Target, a DUF3572 domain-containing protein: MKNSSISAHAEETAIAVLGWLAGEPDMLGRFLALSGTRPDQLRQSVGDPAFMAGMLDFLMAHEPSLLAFCAATGTEPEAVVRASHHYTGPTLDSGEC

Starting minibinder, 94 residues: SERRRALKEELKELLKGAKELKREFERFAEALKGHPLLSKNLEIILRTFDEVEESEDESEESLEYKIAFLLIMEGLKEKFKPPEERQREAERRN

Folding the sequences together gives this model.
């Protein structure tokens, strides 16, 4: 049903969030501190799905920031939510069932 | 302080390759000019790069940010790779 083009859009969305976040010094610093990512690990972290998932979760946790990203890039908030699901996987969704 | 000095040294090393890195992203921006999302993203990145390059703030906080930005930019380079590599991967899917 869902196809690989959804996966490609999710990856593009995540890339756009990271690029935008990198231009926001205070938010970038807060995200890196919360995620425990050292700056010197960032080059490799960009290729890490867990890093990207954490970034998307960070953005979604603060609605004003999410909306600022969407306004700056012309992205709908739903696209960010779908990107987050892509990186965390649709697997369990279940509250521990 | 010793930490600030180490950060300044690291930033200086990253900036040695910065002009080439900027040119690569300018090529990505041209190649993705019509892309509804990534074109604006690349504009933000390039504008931020200019701000980082021009900044004279030498506080540890600012130095850490500048280093983080440049490392992210280098990492993102791989995400903007030419379509050939992505197409090859899709072809292996059948």
């Amino acid at each position: 049903m869902k196809n690989s083009s959804i996966s490609a859009h999710a990856e593009e969305t995540a890339i756009a969030v990271l690029g935008w976040l990198a231009g926001e010094p205070d938010m970038l610093g807060r995200f890196l501190a919360l995620s425990g990512t050292r700056p010197d690990q960032l080059r490799q972290s960009v290729g890490d799905p867990a890093f990207m998932a954490g970034m998307l979760d960070f953005l979604m946790a603060h609605e004003p920031s999410l909306l600022a990203f969407c306004a700056a890039t012309g992205t709908e908030p739903e696209a960010v939510v779908r990107a987050s699901h892509h990186y965390t996987g649709p697997t369990l969704d279940s509250g521990e069932c | 302080s010793e930490r600030r000095r180490a950060l300044k040294e690291e930033l200086k090393e990253l900036l040695k390759g910065a002009k080439e890195l900027k040119r690569e992203f300018e090529r990505f921006a041209e190649a993705l000019k019509g892309h509804p999302l990534l074109s604006k993203n690349l504009e933000i990145i390039l504008r931020t790069f200019d701000e980082v390059e021009e900044s004279e703030d030498e506080s540890e906080e600012s130095l850490e940010y500048k280093i983080a930005f440049l490392l992210i930019m280098e990492g993102l380079k791989e995400k903007f790779k030419p379509p050939e590599e992505r197409q090859r991967e899709a072809e292996r899917r059948n």

The site is largely helical. Small target residues (A16, G19, A22, G23) lie among larger hydrophobic ones (I15, L18, W20, L28, L42, V46), with charges at target E12 and R43. The binder covers this surface with helices 2 and 3. All structures are computed, and each change in binding reflects how a structure prediction model rates the variant's interface, not a measurement. Each design is made from and compared with the template, the best sequence so far. Residues belong to the binder unless marked as the target's.

## Design 1: K40Q

K40Q leaves predicted binding about the same and is not kept. K40, on helix 2, rests against target T73, whereas glutamine only grazes target A72 and T73. Neither the lysine's charge nor its contact appears to contribute much.

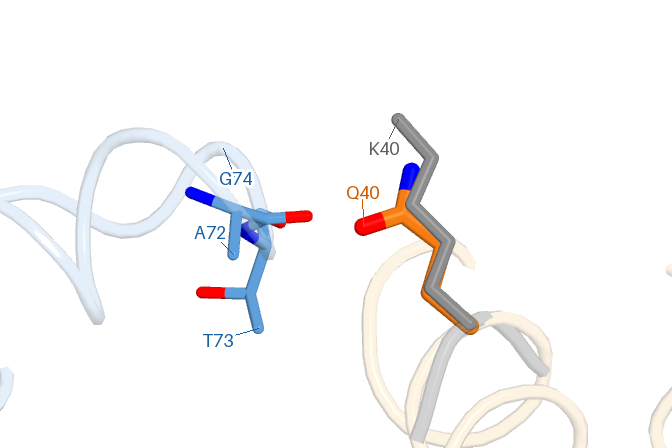
K40Q beside target A72, T73 and G74, with the old side chain gray, the new one orange and target residues blue. Dashes in these pictures mark polar contacts in a single prediction; the text counts only contacts that most of the models share.

## Design 2: I45T/L71F/E74L

I45T/L71F/E74L greatly underperforms in silico and is discarded. On helix 2, threonine loses the contact of I45 with target G19. On helix 3, F71 keeps target R43 but not L42, and L74 gives up both the packing and the salt bridge to target R43. The binder shifts, separating I44 from target W20 and Y65 from target A22 and P25. The lost charge pair is a plausible cause, although the three effects cannot be separated.

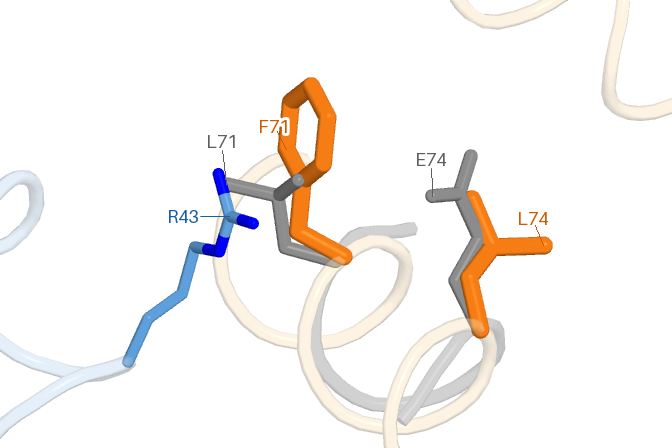
L71F and E74L near target R43, with the old binder superposed on the new pose.

## Design 3: K40V/E74D/L76W

With K40V/E74D/L76W the modelled interaction gets much weaker, so the template stands. V40 still meets target T73. D74 preserves the negative charge but has no stable contact with target R43, perhaps because aspartate is one methylene shorter. On helix 3, W76 keeps target I15 and exchanges target L18 for V46. Both the shorter acid and the bulky indole may contribute.

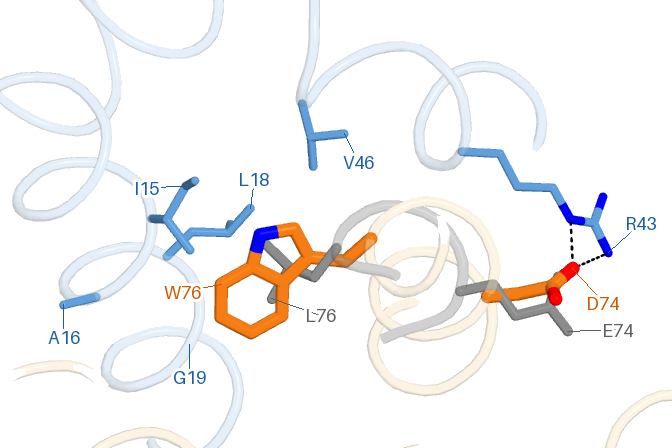
L76W and E74D with target I15, L18, R43 and V46.

## Design 4: L71G/I72Y/R93H

L71G/I72Y/R93H is a far poorer predicted binder and is dropped. The complex cannot be modelled reliably, so the new contacts are unknown. In the template, L71 lies against target L42 and R43, I72 sits among target L18, A22, L28 and L42, and R93 has no lasting partner. Glycine removes a side chain and can destabilize a helix, while tyrosine may be too large and polar for the space I72 fills.

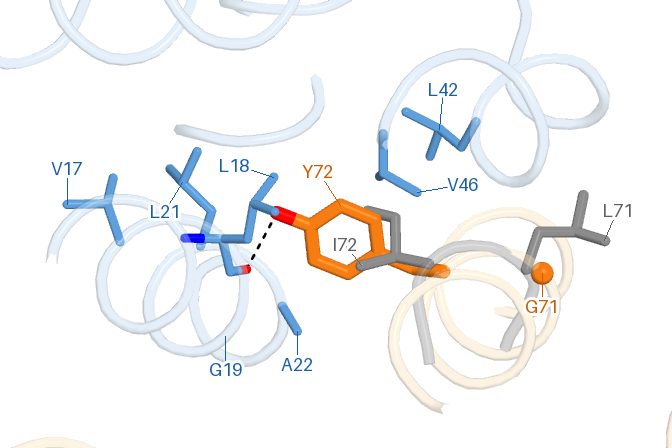
I72Y and L71G with target L18, A22, L42 and neighboring residues.

## Design 5: L71Y

L71Y is level with the template by the score and is not adopted. Tyrosine retains target L42 and R43 and also reaches target P39 and D40, while L38 leaves target E12. The position evidently has room for a ring, but the wider contact brings no predicted gain.

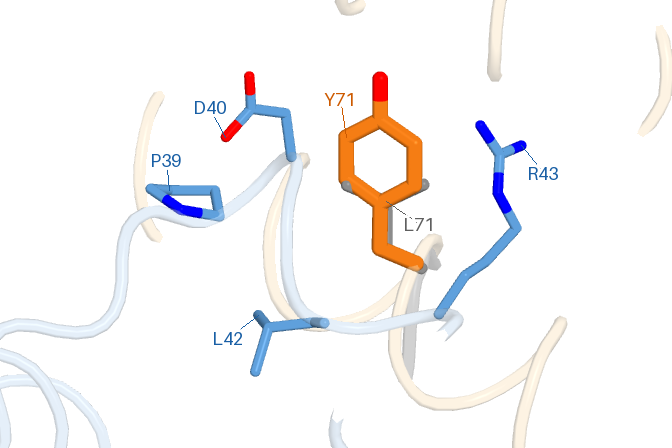
L71Y with target P39, D40, L42 and R43.

## Design 6: A68S

A68S makes no appreciable difference in silico, and alanine stays. Either side chain on helix 3 only brushes target L28, L32 and L42, which may be why a hydroxyl is tolerated beside these leucines.

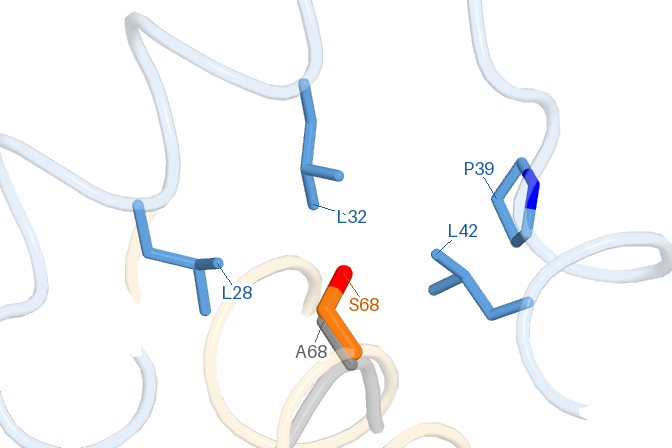
A68S with target L28, L32, P39 and L42.

## Design 7: L38Y/I45Q/F80W

L38Y/I45Q/F80W is inferior by the score and is set aside. Y38, on helix 2, touches target E12 more lightly than leucine does, and W80, on helix 3, loses target I15. Q45 remains on target G19 and adds a hydrogen bond to its backbone. However, H35 loses its hydrogen bond to target E12, and I44 and T48 leave target W20 and G23. The new bond apparently does not offset these scattered losses.

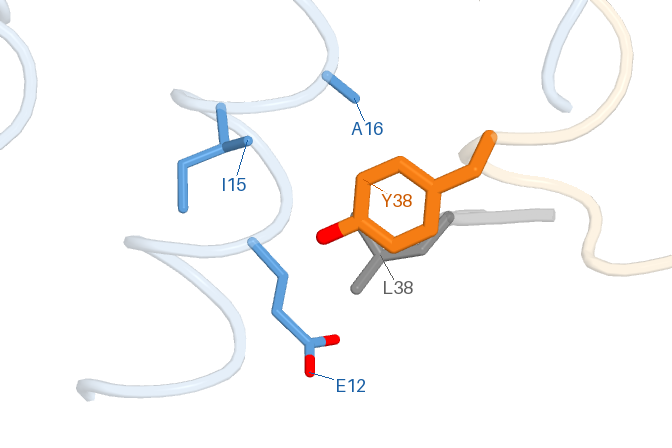
L38Y with target E12, I15 and A16.

## Design 8: L37H/I44D/F80W

The modelled interaction weakens with L37H/I44D/F80W, and the template is unchanged. L37, on helix 2, covers target T13 and A16, whereas histidine merely skims target T73, G74 and T75. D44 loses target W20, plausibly because a short carboxylate is a poor partner for an indole face. T48 also leaves target G23, although L38 and N41 gain target A16 and W20, respectively. W80 retains target I15 this time.

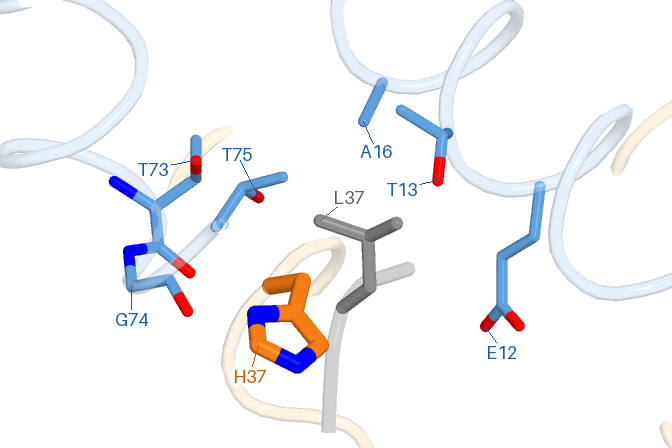
L37H with target T13, A16, T73, G74 and T75.

## Design 9: L38Y

L38Y alone performs about as well as the template in silico and is not retained. Tyrosine keeps target E12 and adds target I15. The decline in design 7 therefore more likely arises from I45Q, F80W or the combination.

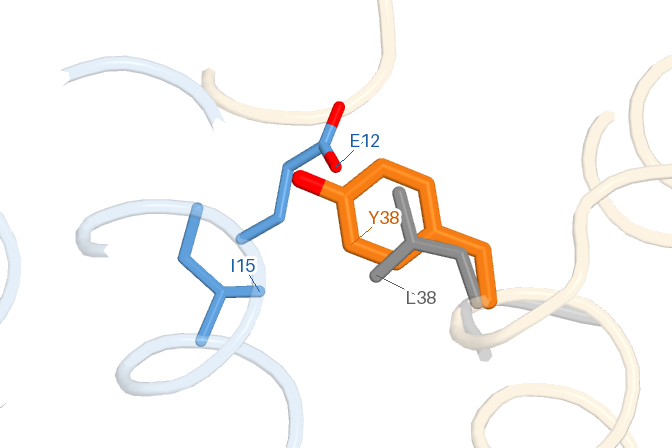
L38Y with target E12 and I15.

## Design 10: K40L/N41R/L76F

K40L/N41R/L76F is markedly inferior by the score and is rejected. N41, on helix 2, lies on target A16 and hydrogen bonds to its backbone. Arginine loses that bond and spreads across target A16, W20 and T73, while L40 scarcely reaches target A72. F76 leaves target I15 for a cluster of target L18, V46, F51 and M52. L37, I44 and T48 all lose contacts, suggesting that the larger side chains disturb the seating of helix 2.

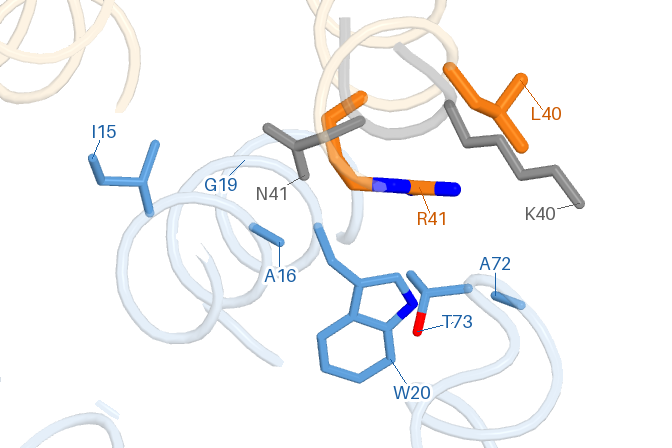
N41R and K40L with target A16, W20, A72 and T73.

## Design 11: L37H/K40H/N41T

Predicted binding is essentially unchanged by L37H/K40H/N41T, so the template remains. Both histidines make only glancing contacts around target T73, and position 37 no longer covers target T13 and A16. T41 stays against target A16 without the backbone hydrogen bond, and L38 gains target I15. The individual effects could be small or could cancel.

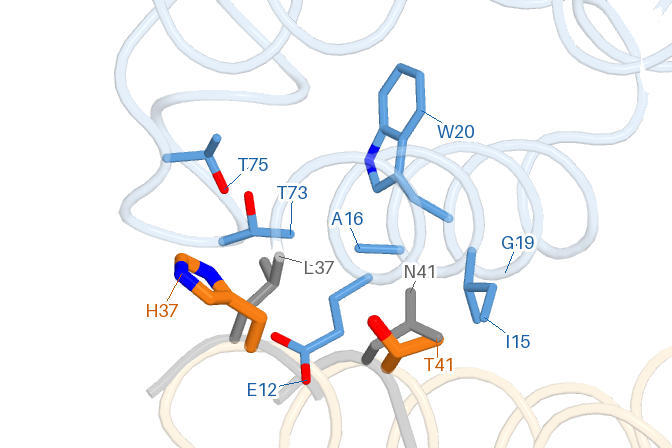
L37H and N41T with target I15, A16, T73 and T75.

## Design 12: N41T

N41T alone outperforms the template in silico and is carried forward. Again the hydrogen bond to target A16 disappears, the packing there persists, and L38 gains target I15. Compact and partly nonpolar, threonine may suit this shallow surface better than asparagine or the long arginine. By inference, the two histidines together mask this benefit in design 11.

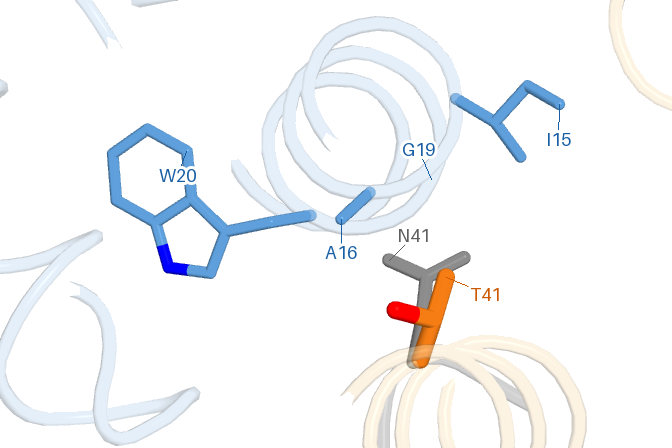
N41T with target I15, A16, G19 and W20.

## Design 13: L37G/Y65I/F80H

L37G/Y65I/F80H is a poorer predicted binder than the N41T template and is not kept. Glycine removes the contacts L37 now makes with target E12 and A16. On helix 3, I65 still meets target P25 and L28 but cannot reproduce the tyrosine's hydrogen bond to the backbone of target A22. H80 keeps target I15, while K79 loses it. New contacts from L38, T41 and L76 seem insufficient to compensate.

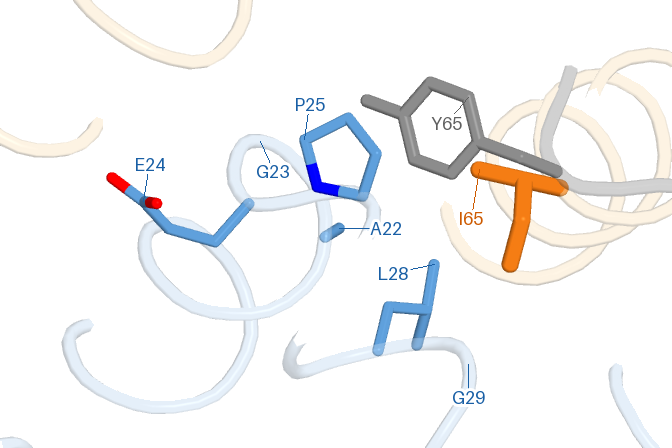
Y65I with target A22, P25, L28 and neighboring residues.

## Design 14: E74L

E74L by itself makes the modelled interaction much weaker, and glutamate is retained. Leucine cannot form the salt bridge and hardly reaches target R43. T41, I44 and I45 also lose target A16, W20 and G19, respectively, while R3, A6 and L7 meet target P39. The charge pair probably helps position the whole binder, consistent with designs 2 and 3.

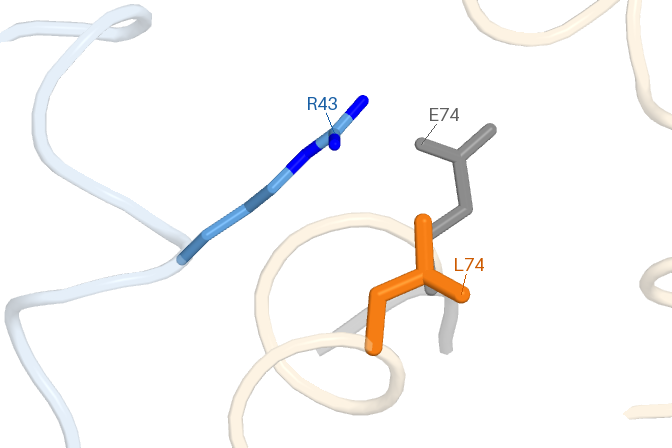
E74L beside target R43.

## Design 15: H35R/G75M/L76F

H35R/G75M/L76F underperforms in silico and is discarded. At loop position 35, a salt bridge replaces the hydrogen bond to target E12. M75, on helix 3, engages target L42, R43 and V46, where glycine makes little contact. F76 keeps target I15 and trades target V46 for L18 and G19. Meanwhile E74, K79 and F80 lose packing against target R43, V46 and I15, respectively, so the added bulk may displace useful neighbors.

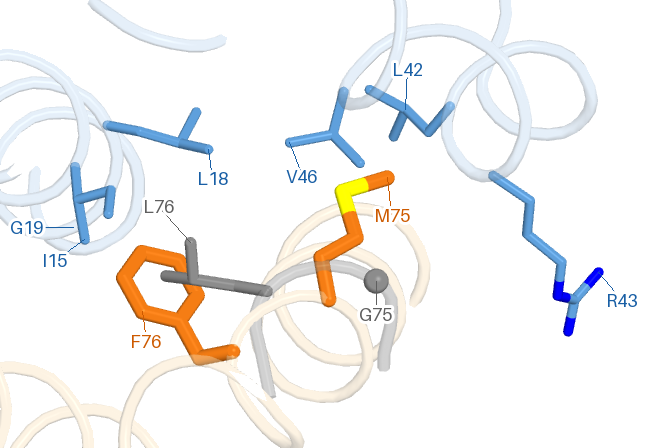
L76F and G75M with target I15, L18, G19, L42, R43 and V46.

## Design 16: K40A/Y65W/P83A

K40A/Y65W/P83A is a better predicted binder and becomes the template. W65 preserves the hydrogen bond to the backbone of target A22 and the contact with target P25, though not L28. A40 only grazes target A72 and T73, as A83 does target E12. I72 gains target A22, and R86 now lies against target A8 and forms a salt bridge with target E12. Removing the proline may regularize helix 3 and bring R86 into reach, but no variant isolates any of the three substitutions.

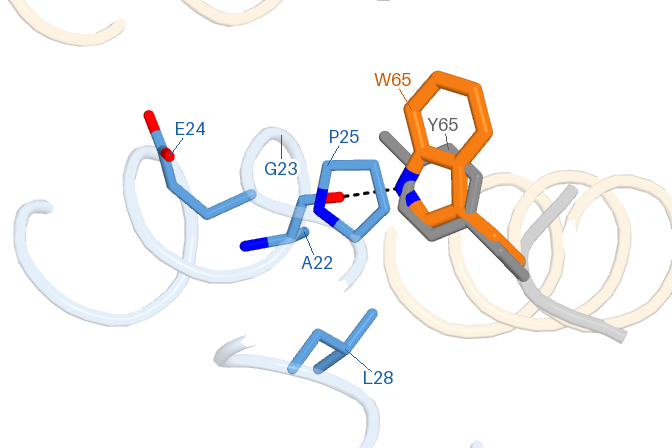
Y65W with target A22, G23, E24, P25 and L28.

## Design 17: L14H

L14H roughly matches the template by the score and is not adopted. From helix 1, either residue makes only marginal contact with target R43. L71 loses its contact with that arginine at no evident cost.

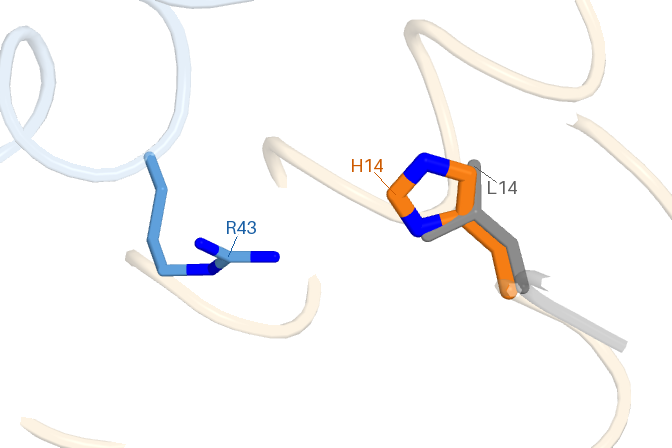
L14H beside target R43.

## Final design and interface preferences

The best design overall is design 16, carrying K40A/N41T/Y65W/P83A. It is a far better predicted binder than the starting sequence, and its interface is modelled with confidence.

Final sequence: SERRRALKEELKELLKGAKELKREFERFAEALKGHPLLSATLEIILRTFDEVEESEDESEESLEWKIAFLLIMEGLKEKFKPAEERQREAERRN

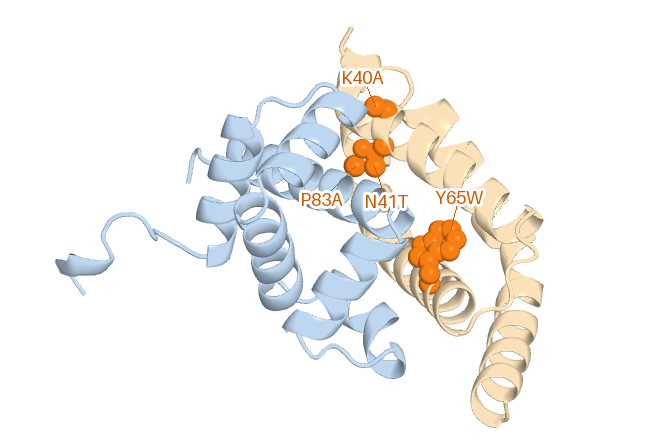
The final complex, with the target pale blue, the binder pale orange and side chains that differ from the start as orange spheres.

The predictions favor a hydrophobic interface with charge pairs at its margins. Single substitutions give the clearest evidence: position 74 favors glutamate, which reaches target R43, and position 41 favors compact threonine against target A16. The best model also has a hydrogen-bonding aromatic at 65 for the backbone of target A22, alanine at 83, and H35 and R86 at target E12, although their separate contributions are untested.

The modelled packing rests on L37, L38, I44, I45 and T48 in helix 2, and on F69, L71, I72, L76, K79 and F80 in helix 3. Tyrosine is tolerated at 38 and 71, as are the single changes tried at 14, 40 and 68. The predictions argue most strongly against losing the E74 salt bridge. With less certainty, since these changes occur only in combinations, they also disfavor aspartate at 74, polar residues at 44 and 45, arginine at 41, aromatics at 72 and 76, glycine at 37 and 71, and replacement of F80.